Interviewer: The target is FabA, a 3-hydroxyacyl-[acyl-carrier-protein] dehydratase from Rhodobacterales.

Its sequence: MPDFPRRFDRDALLACARGELFGPGNAQLPADPMLMMDRITDISADGGAYGKGHVVAELDIRPDLWFFPPHFPGNPVMPGCLMLDGLWQLTGFNLGWRGWTGQGFALGAGQIKLTGMVRPDRRLVRYFVDFTKIIDRRLKMGVADGRLEADGETVCEVKDMRVGLAAAQDAGRGG

The starting design, a 73-residue minibinder: DKDIRELIEKLIKFLRKLIKEADPDTKEIYEDLLQLLKIAKKNGGKLNYGILRFVARMLRALSPDFEIKFSFN

Folding the sequences together gives this model.
Amino acid sequence: MPDFPRRFDRDALLACARGELFGPGNAQLPADPMLMMDRITDISADGGAYGKGHVVAELDIRPDLWFFPPHFPGNPVMPGCLMLDGLWQLTGFNLGWRGWTGQGFALGAGQIKLTGMVRPDRRLVRYFVDFTKIIDRRLKMGVADGRLEADGETVCEVKDMRVGLAAAQDAGRGG
Amino acid sequence: DKDIRELIEKLIKFLRKLIKEADPDTKEIYEDLLQLLKIAKKNGGKLNYGILRFVARMLRALSPDFEIKFSFN
Repeated sequence: MPDFPRRFDRDALLACARGELFGPGNAQLPADPMLMMDRITDISADGGAYGKGHVVAELDIRPDLWFFPPHFPGNPVMPGCLMLDGLWQLTGFNLGWRGWTGQGFALGAGQIKLTGMVRPDRRLVRYFVDFTKIIDRRLKMGVADGRLEADGETVCEVKDMRVGLAAAQDAGRGG
Repeated sequence: DKDIRELIEKLIKFLRKLIKEADPDTKEIYEDLLQLLKIAKKNGGKLNYGILRFVARMLRALSPDFEIKFSFN
């Protein structure tokens, strides 16, 4: 029986971008147009492939998404760097969703495999994030594996994504 | 505007160095970032700053040698 919301629609994600979901100084998703998903369909602290938490999210594919015309003219394809960032966005979201404080920062990624294309004739991208390690100490950090499917076909896999939370005090102090 | 253009040129130069030595999948990530910077170079406004901030964040996460700092606060 869940104690927290396990689903978030687009309005909730936009509220997170404004700092209104988890509160000022805490994890924020980027605002449009850098927000890389339309909804979160499931999230947990103890589910996923490793029992250490997970996120599943979706992006509806449309020809008018901002990255298709310029990447590339006459040959539109979703950039792999945005696939990776979408996975990082969700990894950070899970850490904030756990109730931990501080802004999310991508700290790195291990092996990246780009195995397929997302062109405008696709219908749906699904993101899968599965945490492999949680550090719940003075430093809050998650290590996760990620995957994207386009209409059921795997197009991106990333191992050992690392995202941490930095206290608002530490994030703002360096100026 | 001139300072932003200079920053974009520095990031492009840094990315070209990374691309020369990257494995195929990482090279594709860096090439995508390079293309986004070219878009930002031609555009103005909020999309330009959004792309620039994104590229800097990606490079900081993926490259231990990245030292370019930029704040949009």

How does the binder sit?

Designer: It rests on the target with its second and third helices. On helix 2, Asp25 and Ile29 meet the target strand from Ile112 to Leu114, Asp32 hydrogen-bonds to the target's His71 and the backbone of Gly80 and Cys81, and Leu36 and Ile39 reach the loop carrying Trp66 and Pro70. On helix 3, Phe54, Met58, Ala61 and Leu62 cover a largely hydrophobic surface that includes the target's Cys81, Leu82, Leu84 and Trp88. All structures and outcomes here are predictions, with no experiment behind them. The best design so far serves as the template for each candidate.

Interviewer: What happens with I29N/R57M?

Designer: It scores below the starting design, and no reliable pose emerges. The binder's Ile29 lies against the target's Gly80, Cys81, Ile112 and Leu114, and its Arg57 forms a salt bridge with Asp85. Putting a polar amide in that greasy spot may be costly, but the two mutations can't be separated.

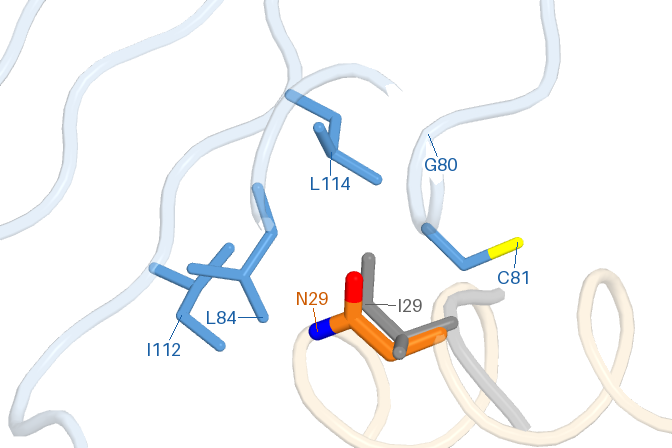
I29N laid onto the earlier pose near the target's Gly80, Cys81, Ile112 and Leu114, with the old side chain gray, the new one orange and target residues blue. Dashes in these pictures mark polar contacts in a single prediction; the text goes by what most predictions agree on, which may be fewer bonds.

Interviewer: And G50M, on helix 3?

Designer: This scores far above the starting design and becomes the template. Glycine makes no lasting contact, whereas methionine reaches the target's Ala31, Pro33 and Met34. It probably fills unused hydrophobic space, and it also suits a helix better. The gain comes even though the binder's Arg57 loses its salt bridge.

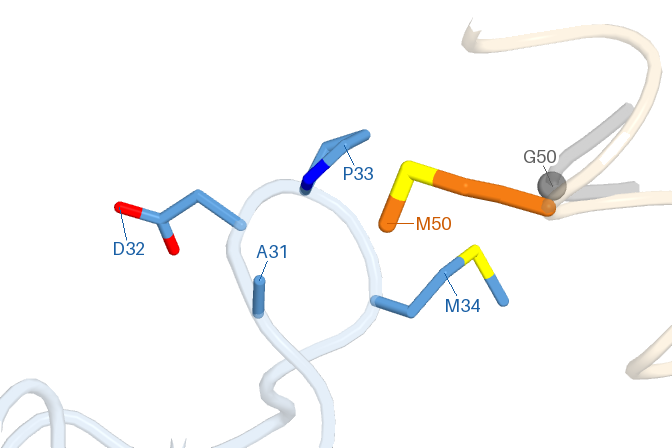
G50M beside the target's Ala31, Asp32, Pro33 and Met34.

Interviewer: What about F54N/R60V, on the same helix?

Designer: The pair scores far below the template, with no trustworthy pose. Phe54 normally nestles among the target's Met34, Cys81, Leu82 and Asp85, while Arg60 hydrogen-bonds to the target's Arg173 backbone. Replacing the large nonpolar ring with a small amide is a plausible cause, though valine also gives up that bond.

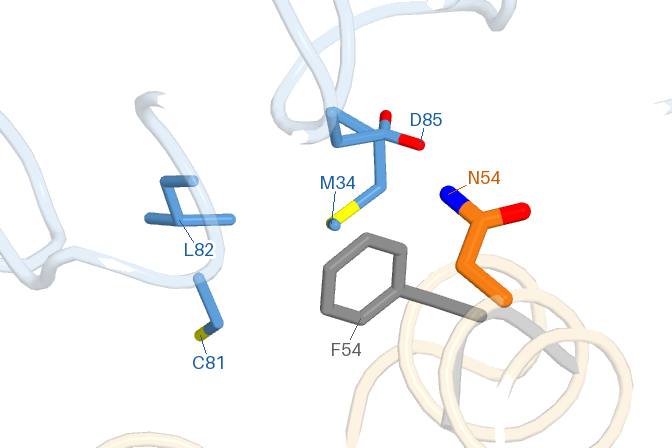
F54N laid onto the earlier pose among the target's Met34, Cys81, Leu82 and Asp85.

Interviewer: How does N73S fare?

Designer: It scores about level, so the template stays. Asn73, at the tip of the binder's tail, only grazes the target's Gly175, and serine has no consistent partner. The position seems to contribute little.

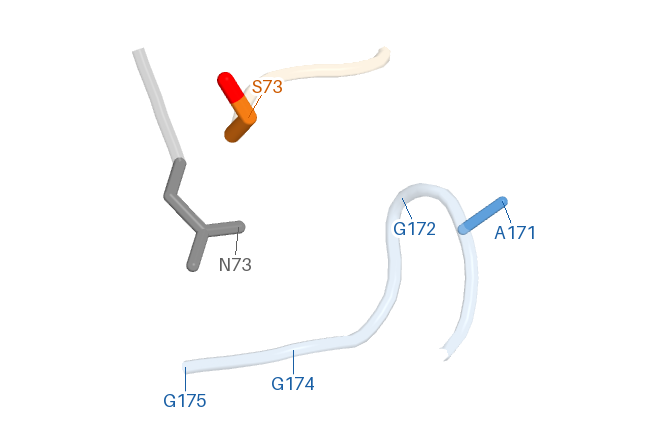
N73S near the target's Ala171, Gly172, Gly174 and Gly175.

Interviewer: What does D32E/L62I do?

Designer: It scores far below the template and leaves the pose uncertain. The binder's Asp32 bonds to the target's His71 and to the Gly80 and Cys81 backbone at the start of a helix, a favorable place for a carboxylate. Glutamate may be too long for that arrangement. Equally, isoleucine's branching may spoil Leu62's fit against the target's Leu84 and Trp88.

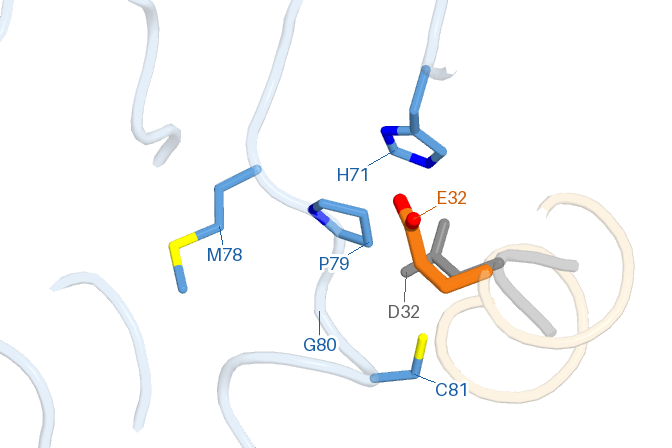
D32E laid onto the earlier pose near the target's His71, Pro79, Gly80 and Cys81.

Interviewer: And A61S/L62E?

Designer: This candidate scores far below the template, without a dependable pose. On helix 3, Ala61 touches the target's Trp88 and Ala106, and Leu62 touches Leu84 and Trp88. Bringing a hydroxyl and a charge onto that nonpolar patch probably strips them of water with little in return.

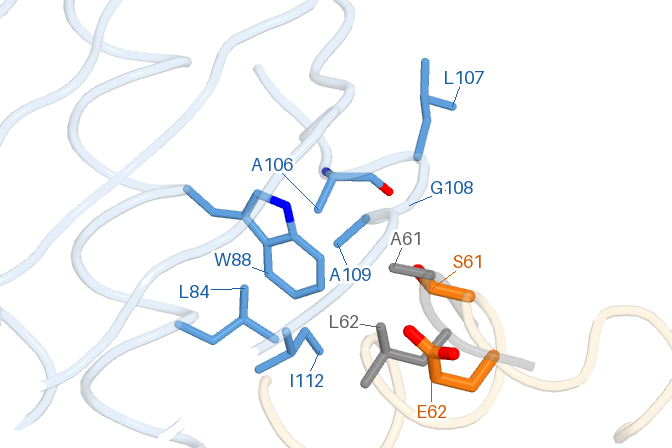
A61S/L62E laid onto the earlier pose near the target's Leu84, Trp88 and Ala106.

Interviewer: What comes of R57N/N73I?

Designer: The score is essentially unchanged, and the template stands. In this template both binder residues merely brush the target's terminal glycines, and neither replacement holds a contact. Arg57 therefore looks dispensable here.

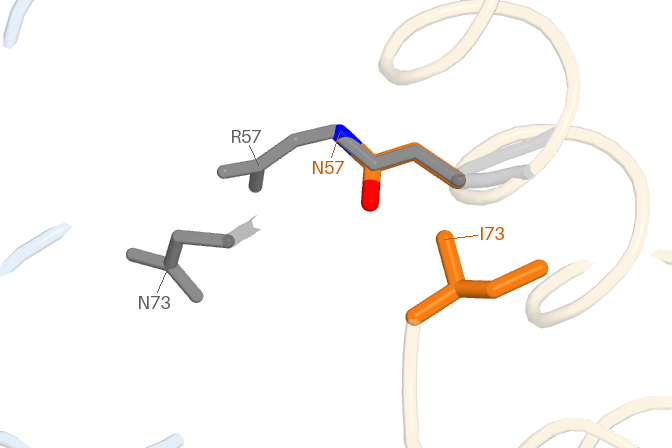
R57N/N73I with the old binder laid onto the new pose and no target residue near enough to draw.

Interviewer: How about E6R/K27A?

Designer: It scores above the template and replaces it. Neither position, on helices 1 and 2, has a steady target contact before or after, and some contacts elsewhere disappear, including the one between the binder's Leu47 and the target's Pro33. The contacts don't explain this gain.

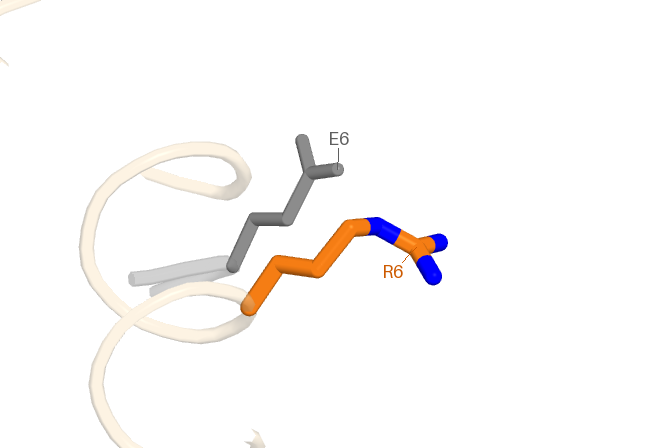
E6R, with no target residue close enough to be shown.

Interviewer: And E28T/Q35T, both on helix 2?

Designer: Together they score above the template, and both are carried forward. Thr28 keeps the glutamate's contact with the target's Leu114, while position 35 shifts from the target's Phe72 to His71. Shorter, less flexible side chains may settle more easily along these edges, but neither mutation can be credited alone.

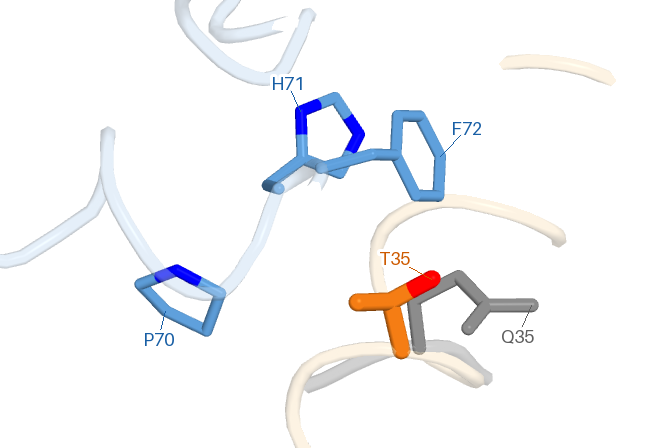
Q35T beside the target's Pro70, His71 and Phe72.

Interviewer: What is the result for F54S/A61E?

Designer: It scores far below the template. Of the phenylalanine's target partners, Ser54 retains only Met34. Glu61 still touches the target's Trp88 and Ala106 and adds a backbone hydrogen bond with Gly108, but its negative charge lands near Asp85. Repulsion, the loss of nonpolar bulk, or both could be responsible.

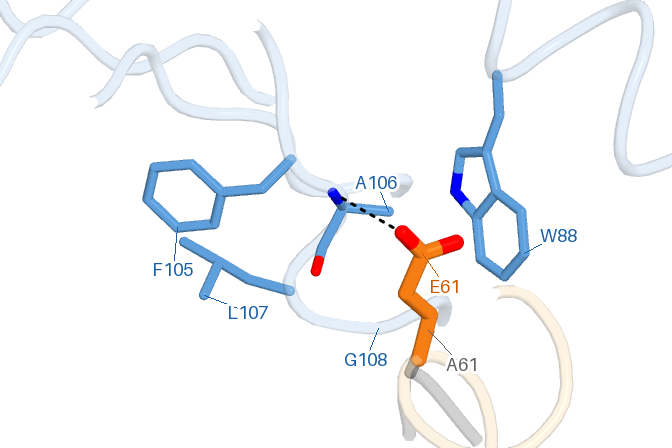
A61E near the target's Trp88, Ala106, Leu107 and Gly108.

Interviewer: Where does L36E/I39Y land?

Designer: It scores far below the template. Glu36 still meets the target's Trp66 and Tyr39 still meets Pro70, so the contacts alone don't account for it. One possibility is that a carboxylate is poorly accommodated where leucine lay against the tryptophan ring, though the tyrosine may contribute.

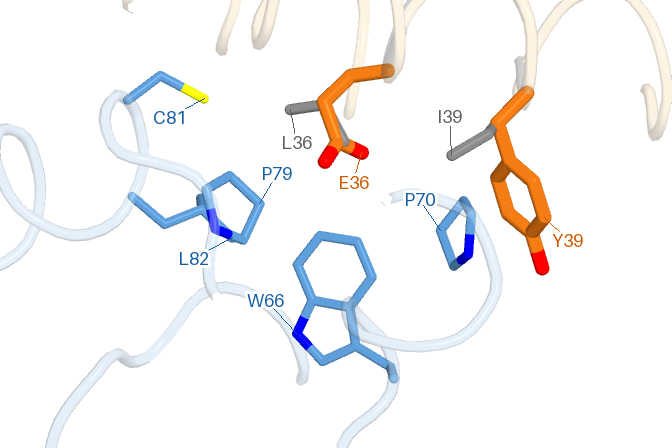
L36E/I39Y near the target's Trp66, Pro70 and Leu82.

Interviewer: What about R57E/L62P?

Designer: That scores far below the template, and the pose is unresolved. The binder's Arg57 has no stable contact to lose here, but glutamate could repel the target's Asp85. Proline may distort the end of helix 3, just where Leu62 rests on the target's Leu84 and Trp88.

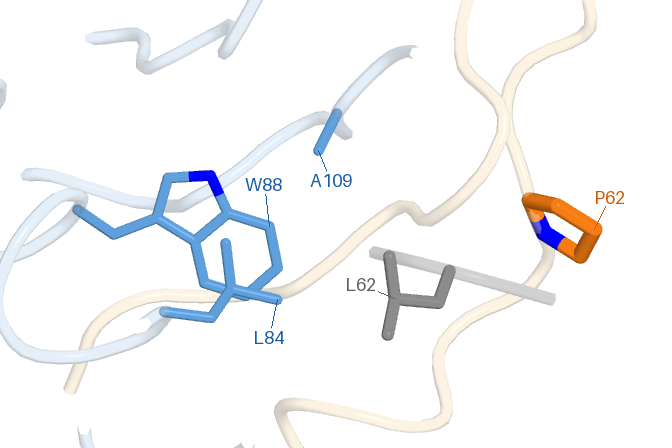
L62P laid onto the earlier pose beside the target's Leu84, Trp88 and Ala109.

Interviewer: And L34V/I39F, on helix 2?

Designer: This pair scores above the template and takes its place. The binder's position 34 stays clear of the target either way. Phe39 keeps isoleucine's contact with the target's Pro70 and extends to Trp66, while the binder's Leu36 gains Leu82 and Leu47 regains Pro33. An aromatic ring against proline and tryptophan is a likely explanation, although a role for the valine isn't excluded.

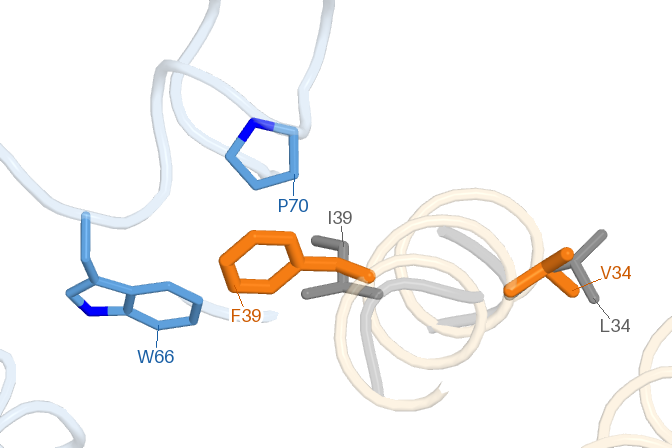
L34V/I39F with the target's Trp66 and Pro70.

Interviewer: How does L36W/F54Y compare?

Designer: It scores far below the template. Trp36 keeps the target's Trp66 and Leu82 and adds Phe67, Pro70 and Pro79. Tyr54 keeps the phenylalanine's partners and hydrogen-bonds to the Cys81 backbone. Yet the binder's Phe39 loses Trp66 and Leu47 loses Pro33. The larger side chains may be crowding the interface, so extra contacts need not mean a better fit.

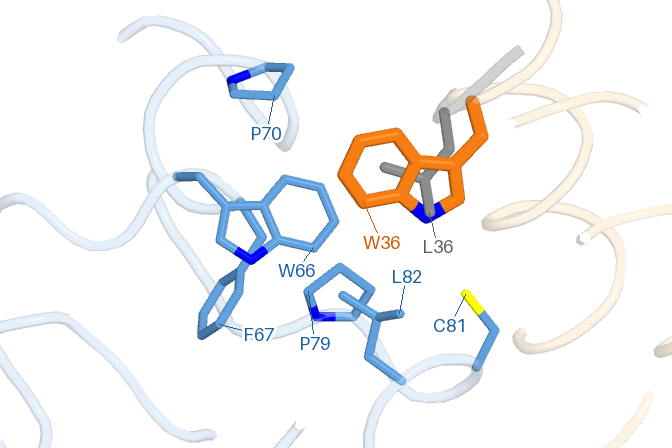
L36W among the target's Trp66, Phe67, Pro70, Pro79 and Leu82.

Interviewer: What happens with D25N/L36Q?

Designer: The candidate scores below the template. Asn25 preserves the aspartate's contacts with the target strand and adds a hydrogen bond to the Ile112 backbone, though it gives up a negative charge beside Lys113. Gln36 holds on to the target's Trp66 but loses Leu82. Either the missing charge or the weaker nonpolar packing could matter.

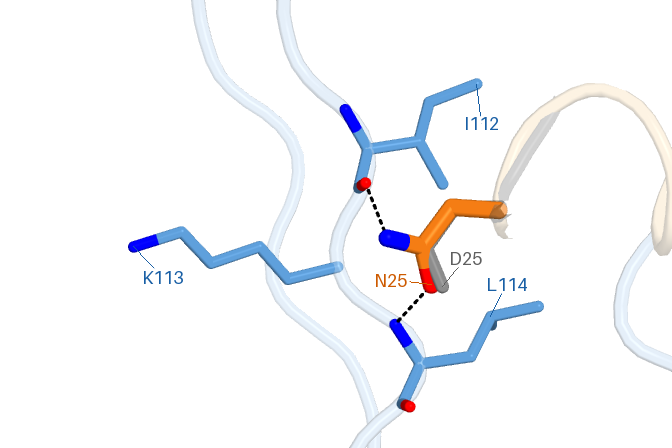
D25N beside the target's Ile112, Lys113 and Leu114.

Interviewer: And L33H alone?

Designer: It scores below the template. Both side chains touch the target's Cys81 from helix 2, so the partner is unchanged. The polar histidine ring presumably suits that spot, or the binder's own packing, less well than leucine.

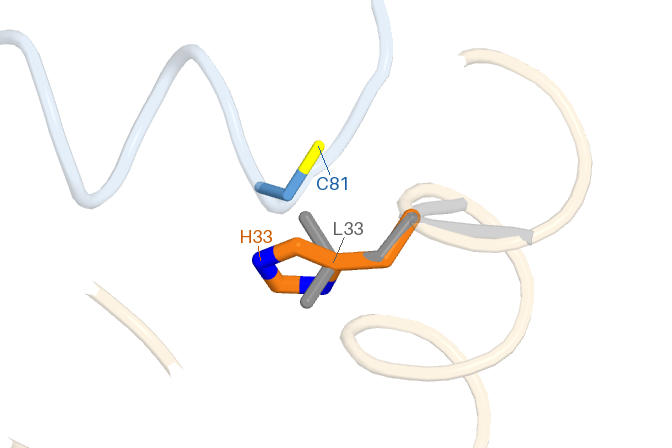
L33H next to the target's Cys81.

Interviewer: What does L36A do?

Designer: This one scores below the template. Alanine reaches neither of leucine's target partners, Trp66 and Leu82, and the binder's Phe39, Leu47 and Met50 also lose contacts. As a lone mutation, it shows that Leu36 matters to the prediction. Together with the charged, polar and bulky replacements, it suggests a site suited to a medium-sized hydrophobic residue.

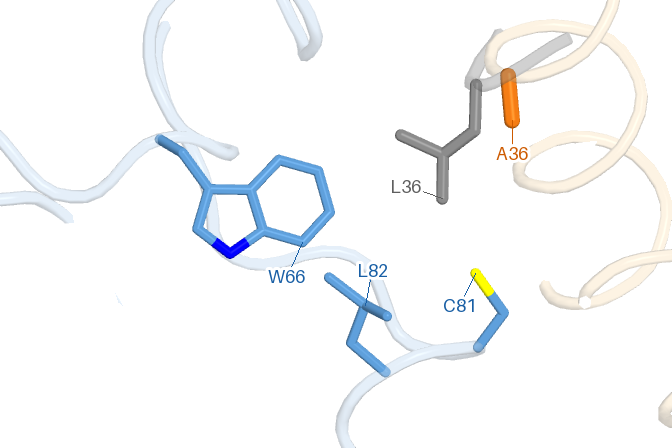
L36A near the target's Trp66, Cys81 and Leu82.

Interviewer: And N43K/F54M?

Designer: It scores about the same as the template, which is retained. Position 43, on helix 2, makes no regular contact with either side chain. Met54 touches only the target's Met34, and the binder's Arg57 recovers its salt bridge with Asp85. Ser54 shows the same pattern in a much poorer candidate, so the difference may lie in methionine's nonpolar bulk or in the accompanying mutations.

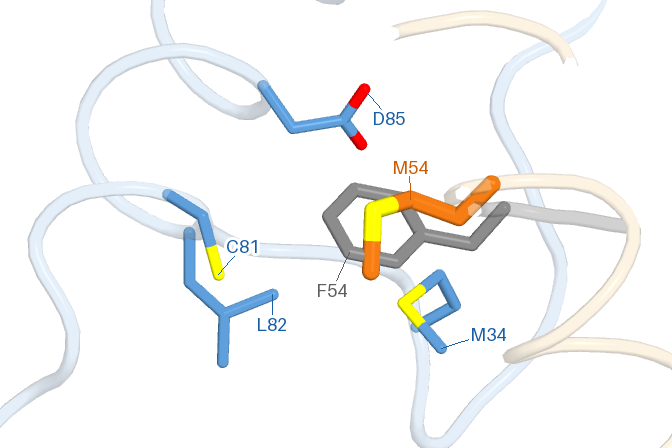
F54M among the target's Met34, Cys81, Leu82 and Asp85.

Interviewer: Which design comes out best overall?

Designer: The one carrying E6R/K27A/E28T/L34V/Q35T/I39F/G50M. It scores far above the starting design, and its interface is predicted with confidence.

Its sequence: DKDIRRLIEKLIKFLRKLIKEADPDTATIYEDLVTLLKFAKKNGGKLNYMILRFVARMLRALSPDFEIKFSFN

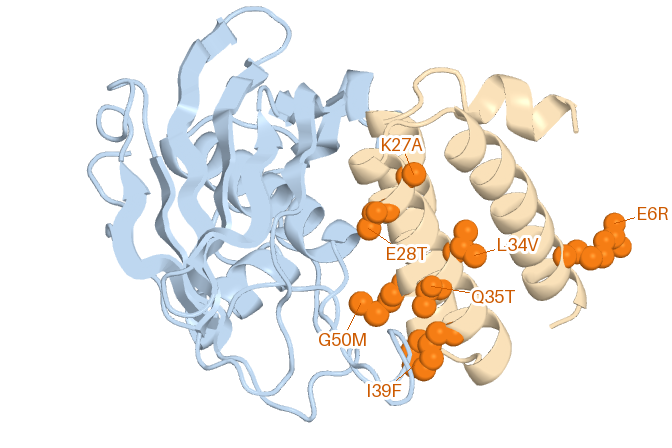
The final complex, with the target pale blue, the binder pale orange and side chains that differ from the start as orange spheres.

Interviewer: What does this target want from a binder?

Designer: The predictions favor broad, close-fitting hydrophobic cover. The clearest evidence comes from lone mutations: the binder does better with methionine at 50 against the target's Pro33 and Met34, leucine at 36 against Trp66 and Leu82, and leucine at 33 against Cys81.

Paired mutations give less certain support to the binder's Ile29, Phe39, Ala61 and Leu62, and to phenylalanine or methionine at 54. They also favor keeping Asp32 at the start of the target's Gly80 helix and Asp25 beside its strand, with threonines at 28 and 35. The binder's position 73 is forgiving, and a salt bridge from Arg57 appears optional.

The things to avoid are polar or charged side chains on the hydrophobic patches, negative charge near the target's Asp85, proline in helix 3, and side chains too small or too bulky for position 36.